Side-chain replacements in an antibody Fv designed against the sulfurtransferase TusA

The starting design was an antibody Fv modelled against the sulfurtransferase TusA from Alphaproteobacteria. Its VH domain lay across a target loop and neighbouring helical residues, while VL mainly covered adjoining loops and strands.

Target sequence: MADLEVDALGLLCPLPVLRLRKRMAPLPSGATVVLLADDPAAQIDVPHFCAEGGHEFLGVEGHAYSLRKG

Starting design: VH: QVQLVQSGAEVKKPGSSVKVSCKASGYNFSMDFISWVRQAPGQGLEYLGIINLFFGVANYNEKFKGRVTITADKSTSTAYMELSSLRSEDTAVYYCAREYQSEDNPGISKMVWGQGTMVTVSS VL: DVVMTQSPLSLPVTLGQPASISCRSSQSLVFRPGNNYLYWFQQRPGQSPRRLIYKASNRDSGVPDRFSGSGSGTDFTLKISRVEAEDVGVYYCMQFWQLPLTFGQGTKLEIK

This is the structural model for those sequences.
Amino acid sequence: MADLEVDALGLLCPLPVLRLRKRMAPLPSGATVVLLADDPAAQIDVPHFCAEGGHEFLGVEGHAYSLRKG
Amino acid sequence: QVQLVQSGAEVKKPGSSVKVSCKASGYNFSMDFISWVRQAPGQGLEYLGIINLFFGVANYNEKFKGRVTITADKSTSTAYMELSSLRSEDTAVYYCAREYQSEDNPGISKMVWGQGTMVTVSS
Amino acid sequence: DVVMTQSPLSLPVTLGQPASISCRSSQSLVFRPGNNYLYWFQQRPGQSPRRLIYKASNRDSGVPDRFSGSGSGTDFTLKISRVEAEDVGVYYCMQFWQLPLTFGQGTKLEIK
Repeated sequence: MADLEVDALGLLCPLPVLRLRKRMAPLPSGATVVLLADDPAAQIDVPHFCAEGGHEFLGVEGHAYSLRKG
Repeated sequence: QVQLVQSGAEVKKPGSSVKVSCKASGYNFSMDFISWVRQAPGQGLEYLGIINLFFGVANYNEKFKGRVTITADKSTSTAYMELSSLRSEDTAVYYCAREYQSEDNPGISKMVWGQGTMVTVSS
Repeated sequence: DVVMTQSPLSLPVTLGQPASISCRSSQSLVFRPGNNYLYWFQQRPGQSPRRLIYKASNRDSGVPDRFSGSGSGTDFTLKISRVEAEDVGVYYCMQFWQLPLTFGQGTKLEIK
């Protein structure tokens, strides 16, 4: 079970990642986060966001993107 | 109204390259992605790749590995698709397409396609 | 890659009669109940494709209500309740469960 789930279904880039960033900001390092995003670009954007932000991308299942805050 | 306007038709020889442009115009608050799709005469639709206009990151159909390059220029709102080492089988109409959300109905996405660019590869 | 298979590939229909097009995917396209990543496009002669249906059953804005989509998992259907002359063209299903995007072969609808 993730520490936070961010629902961004129906939103298009850049909104899913911006919402993700905002919602996870108060979490401590090591917190697990899941983003729900069906924007076609999310498959590209979420790994990019993790790399740029020093977060660990844990994978994707369907449209659920898992990461650990760095 | 969002529109995608593509560059004009091209006639190319085998072994050469083609670069098709796709300029986005019209207002919206979403700057998502541009997809590239082609259609050979009398055939169906085939995905080439996608680029995220916000981050500039691209993904390609592995079928075209090493021959397709997709780029974007955010300052002109233009995406480009370049296909190299052209073969007669690459003769097709090349389309760009974009999904966006309008300010009037932000919960509802819309999709727009460019008018198509005919690329003919012949000796 | 997800393989998309349409049937029929050719669909002659009498004006005013219903039409039905089937699309099957090689793997499930369901993400959570009610979210099926299957899309329908129409391409009229000489024109660019146009999206009709997104996520299996949602009509795009401006699409007449005679078009409807249904199905879940691997089996999907596009229905036209009463075919009009302007409906002539080729219809494609497409999946966006994963990249690369893949399309069915197309169904050519004609008025007989």

VH met the target loop around Leu12 and Pro14 and the helical surface from Pro40 to His48. VL reached target Glu5, Leu9, Leu36, Asp38, Pro40, Gln43 and the stretch from Gly62 to Ala64. Numbering is sequential along each chain. All structures and effects on binding were computed from predictions of the interface, and none was measured.

Carrying VH Q101E, the predicted complex appeared less stable than that of the starting design. In CDR-H3, Gln101 had hydrogen-bonded to the backbone of target Gly10 and rested against Leu12. Glutamate has a similar shape but adds a charge and cannot donate a hydrogen bond, which may explain the loss. The mutant could not be placed reliably, and glutamine was kept.

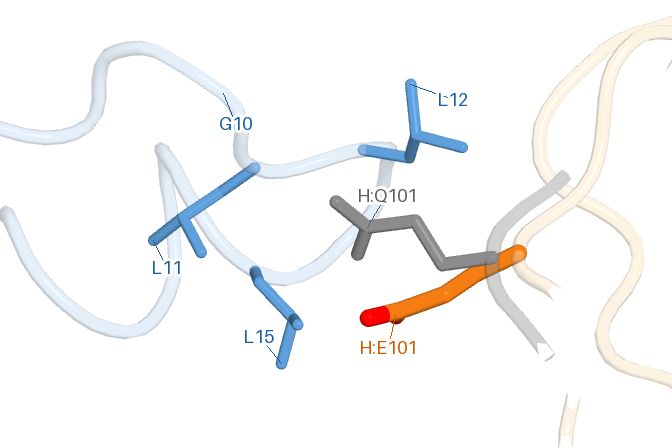
VH Q101E, with the old side chain in gray, the new one in orange and target Gly10, Leu11, Leu12 and Leu15 in blue. These views use one predicted model apiece and draw its polar contacts as dashes; the text counts only contacts that most of the models share.

With VH V57P, the Fv was predicted to rank below the starting design. Val57 in CDR-H2 had leaned on the target's helical His48. Proline may have distorted the CDR by restricting its backbone, but the mutant's position was too uncertain to show this.

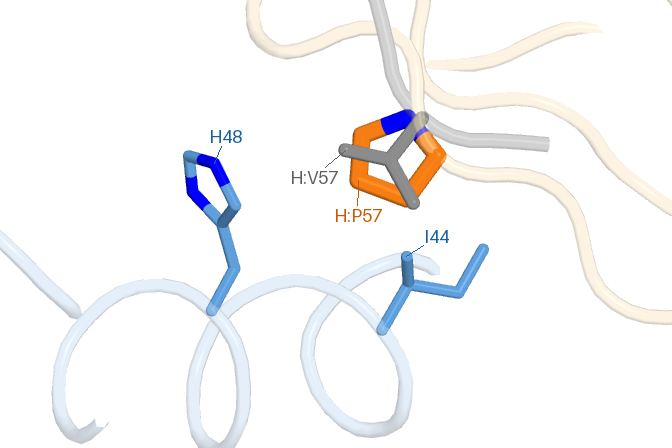
VH V57P beside target Ile44 and His48.

If VL F31N were adopted, the starting design was expected to remain the better binder. Phe31 in CDR-L1 had covered a patch formed by target Leu9, Leu36, Gly62, His63 and Ala64. A small polar amide would probably cover this largely nonpolar surface poorly, although no dependable arrangement emerged for the mutant.

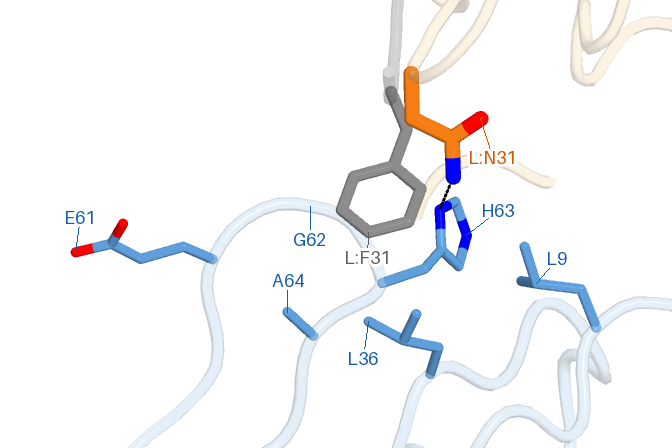
VL F31N with target Leu9, Leu36 and Glu61 to Ala64.

For VH F55Y, the finding was that predicted binding held steady. Phe55 in CDR-H2 had touched target Val17, Asp45 and His48, whereas tyrosine retained only His48. Other contacts lapsed, including that of VH Phe54 with target Pro14, while VL Phe96 gained target His63. The added hydroxyl brought no net benefit, and phenylalanine stayed.

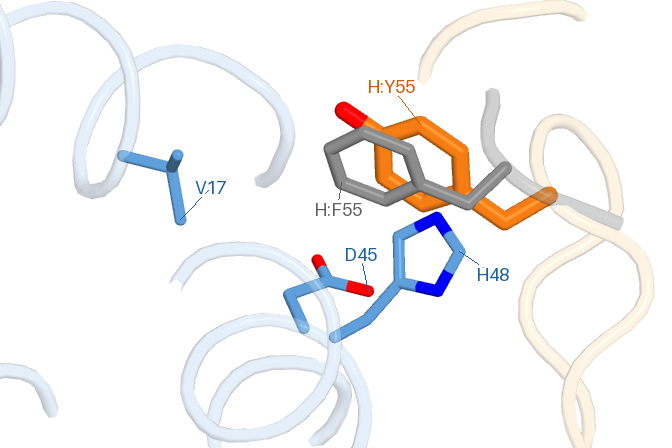
VH F55Y with target Val17, Asp45 and His48.

In models of the complex, the VH F29W mutant bound as favorably as the starting design. Neither aromatic residue at this CDR-H1 position made a lasting contact with the target, which probably explains the tolerance. VL Phe96 picked up target Asp39 and His63 without changing the outcome, and the replacement was set aside.

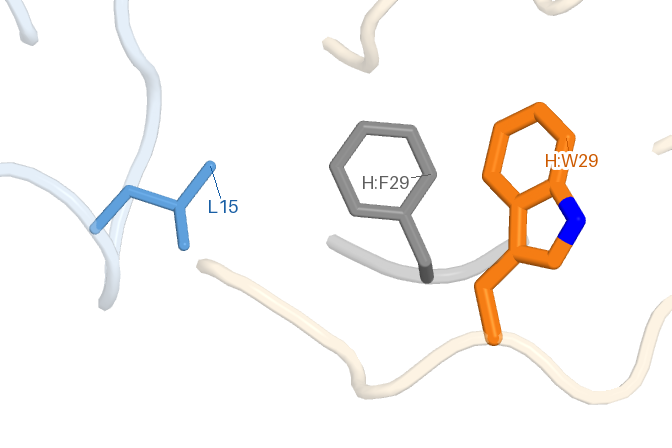
VH F29W with target Leu15.

The VL N35S mutant showed poorer predicted binding than the starting design. Asn35 in CDR-L1 had no persistent target contact, and the mutant could not be positioned with confidence, so contacts did not explain the result. A role in shaping the CDR was one possibility.

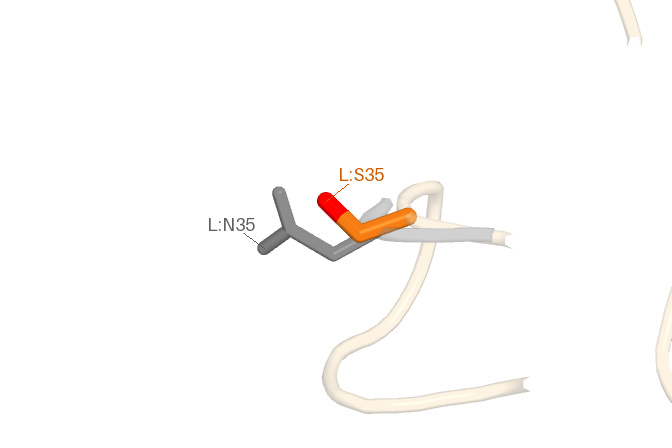
VL N35S, with no target residue near enough to be drawn.

Carrying VH N52S, the modelled complex appeared more stable than that of the starting design. Serine preserved the hydrogen bond from this CDR-H2 position to target Asp45 and also touched Ile44, while VL Phe96 gained target Asp39 and His63. The shorter side chain may have let the CDR settle against the helix while still satisfying the carboxylate. This mutant became the best design so far.

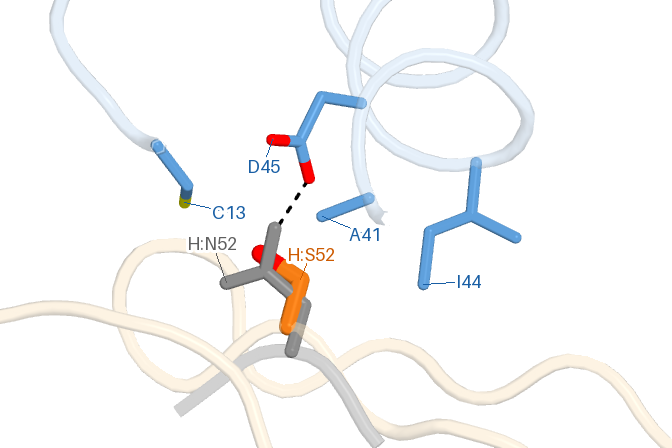
VH N52S with target Cys13, Ala41, Ile44 and Asp45.

With VH D32V added, the Fv was predicted to rank alongside the best design so far. Aspartate and valine alike only grazed target Cys13 from CDR-H1, and VH Met31 lost its contact with target Pro14. Removing the charge seemed to offer nothing by itself, and valine was not retained.

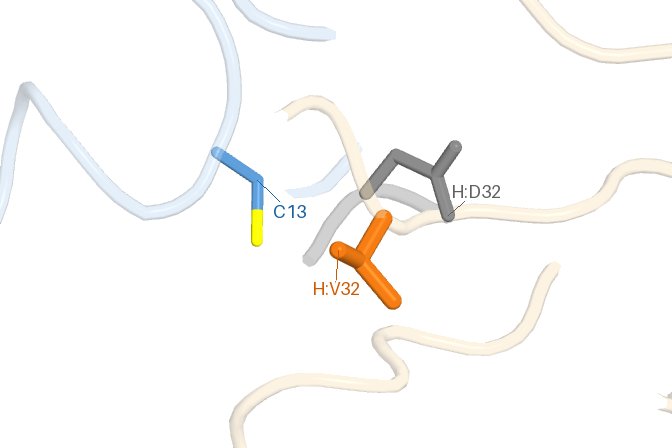
VH D32V beside target Cys13.

If VH Y100W were adopted, the best design so far was expected to be matched as a binder. Tyr100 in CDR-H3 lay at the edge of target Leu12, and the larger tryptophan ring made no more of that marginal contact. Tyrosine stayed.

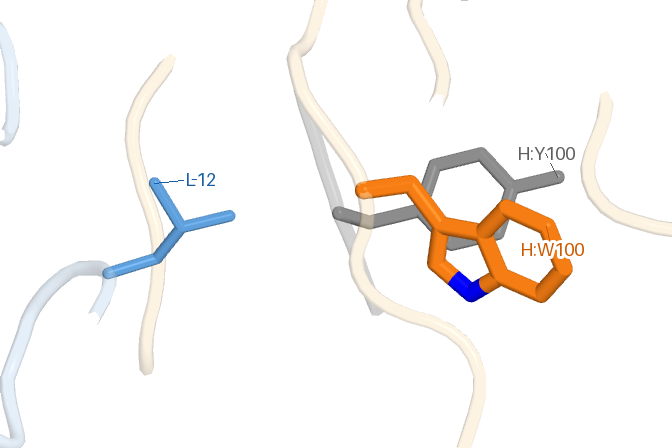
VH Y100W beside target Leu12.

For VL F96T, the finding was that predicted binding improved. Phe96 in CDR-L3 had lain against target Asp39, Pro40 and His63, with a hydrogen bond from its backbone to His63, whereas threonine merely brushed His63. VH Ile50 also lost target Pro40, but VH Gln101 gained a hydrogen bond to the backbone of target Leu12. The local losses did not explain the gain, though removing a bulky ring may have let the Fv sit better elsewhere. The replacement joined VH N52S in the best design so far.

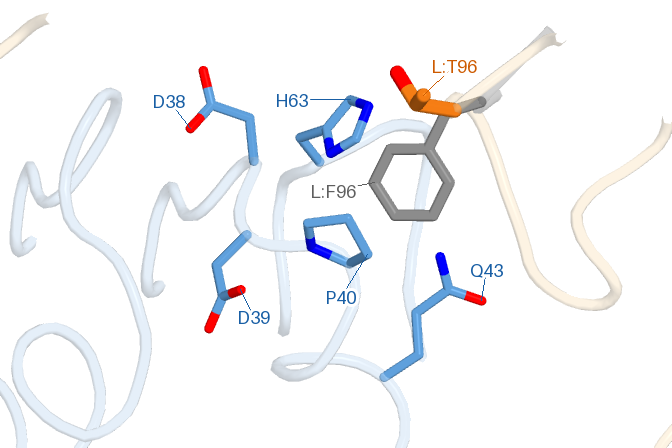
VL F96T with target Asp38, Asp39, Pro40, Gln43 and His63.

In models of the complex, the VH F54M mutant bound as favorably as the best design so far. Phe54 in CDR-H2 had touched target Pro14 and Leu18, and the flexible methionine reached Val17 as well. VH Met31 and Phe33 gained contacts, but VH Phe55 lost target Val17 and VL Leu99 lost its backbone hydrogen bond to target Gln43. These shifts apparently cancelled, and phenylalanine was kept.

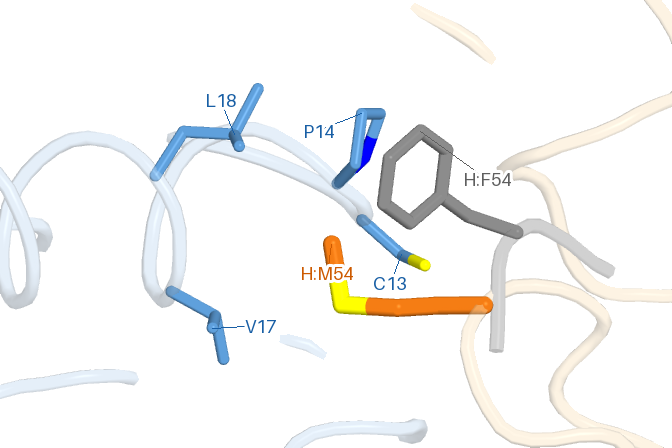
VH F54M with target Cys13, Pro14, Val17 and Leu18.

The VH D32M mutant showed unchanged predicted binding and was not carried forward. Despite its length and nonpolar character, methionine only skimmed target Cys13, as aspartate had, suggesting that no pocket lay within its reach.

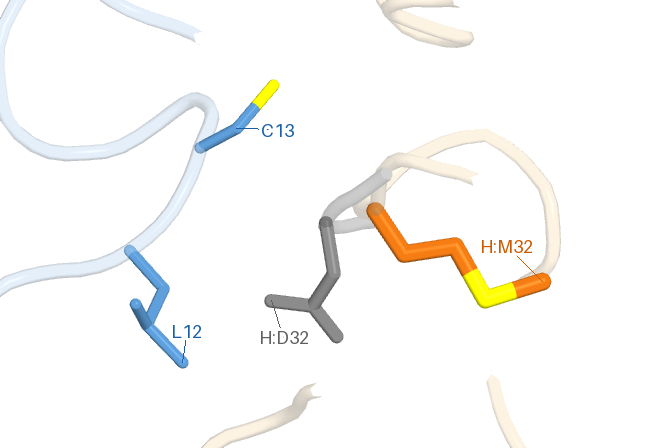
VH D32M beside target Leu12 and Cys13.

Carrying VH D32G, the predicted complex appeared far more stable than that of the best design so far. Where aspartate had scarcely reached target Cys13, glycine formed a backbone-to-backbone hydrogen bond with it. VH Met31 gained target Leu15, VH Phe55 gained Cys13, and VH Ser109 took over from Gln101 in packing against Leu12. Since valine and methionine had not helped, the benefit probably came from glycine's small size or backbone freedom, which could let the main chains meet. The replacement was carried forward.

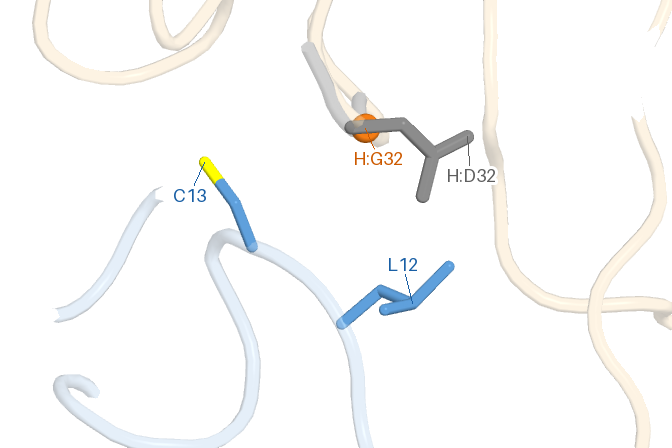
VH D32G beside target Leu12 and Cys13.

With VH S52N, which restored the original residue, the Fv was predicted to rank below the best design so far. Asparagine still hydrogen-bonded to target Asp45 and also pressed against it and Cys13. However, VH Phe55 lost target Cys13 and Pro14, and VH Phe33 traded target Ala41 for Cys13. The larger amide may have crowded its neighbours, consistent with the earlier preference for serine, which was kept.

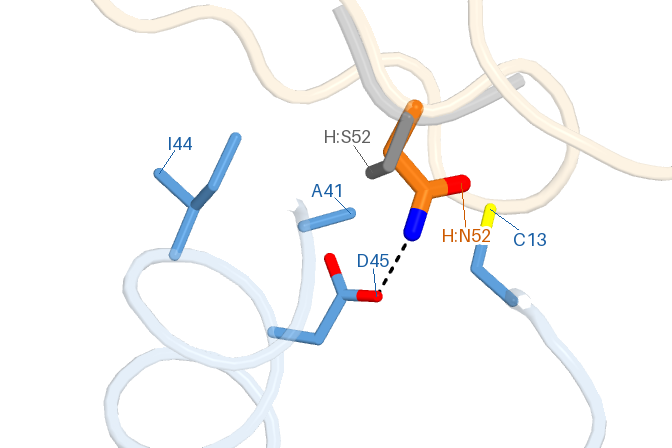
VH S52N with target Cys13, Ala41, Ile44 and Asp45.

If VH F54Y were adopted, the mutant was expected to equal the best design so far. Tyrosine kept phenylalanine's contact with target Pro14 and added Leu18. As with methionine, the extra reach brought no evident advantage, and the replacement was left out.

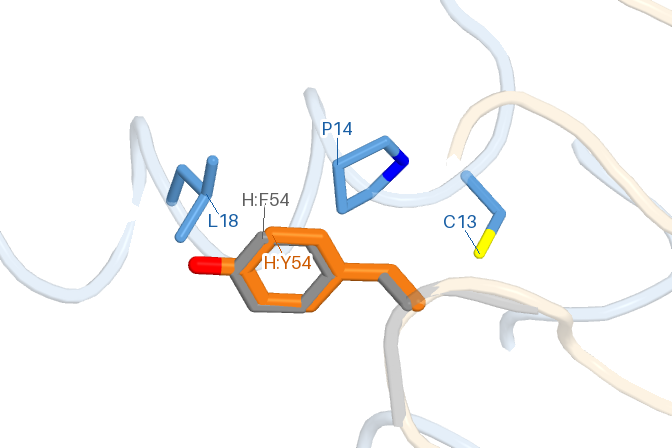
VH F54Y with target Cys13, Pro14 and Leu18.

The best design overall combined VH D32G, VH N52S and VL F96T. It was predicted to bind far better than the starting design, and its interface was modelled with confidence.

Final design: VH: QVQLVQSGAEVKKPGSSVKVSCKASGYNFSMGFISWVRQAPGQGLEYLGIISLFFGVANYNEKFKGRVTITADKSTSTAYMELSSLRSEDTAVYYCAREYQSEDNPGISKMVWGQGTMVTVSS VL: DVVMTQSPLSLPVTLGQPASISCRSSQSLVFRPGNNYLYWFQQRPGQSPRRLIYKASNRDSGVPDRFSGSGSGTDFTLKISRVEAEDVGVYYCMQTWQLPLTFGQGTKLEIK

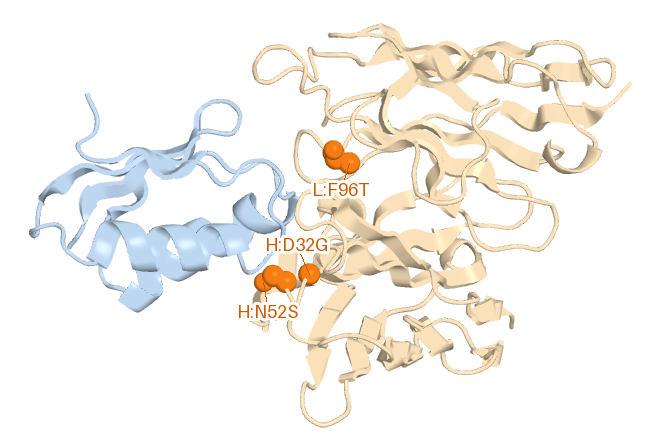
The final complex, with the target in pale blue, the Fv in pale orange and the side chains that differ from the start as orange spheres.

Overall, the predictions favored a binder that paired with the target's loop backbone from Gly10 to Cys13, using glycine at VH 32 and glutamine at VH 101. Along the helical surface, they favored a small hydrogen-bonding residue, VH Ser52, opposite target Asp45, flanked by the nonpolar VH Phe33, Phe55 and Val57. VH 54 accepted phenylalanine, tyrosine or methionine over target Pro14. In VL, the favored design placed the aromatic Phe31 over target Leu9, Gly62 and His63, and threonine was preferred to phenylalanine at position 96. VL Tyr37 and Lys55 held target Asp38 by a hydrogen bond and a salt bridge, though neither was varied.

The predictions argued against glutamate at VH 101, proline at VH 57, asparagine at VH 52 or VL 31, and serine at VL 35. Larger rings at the margins added nothing, whereas selected smaller residues, with the surrounding nonpolar contacts largely preserved, gave the best predicted fit.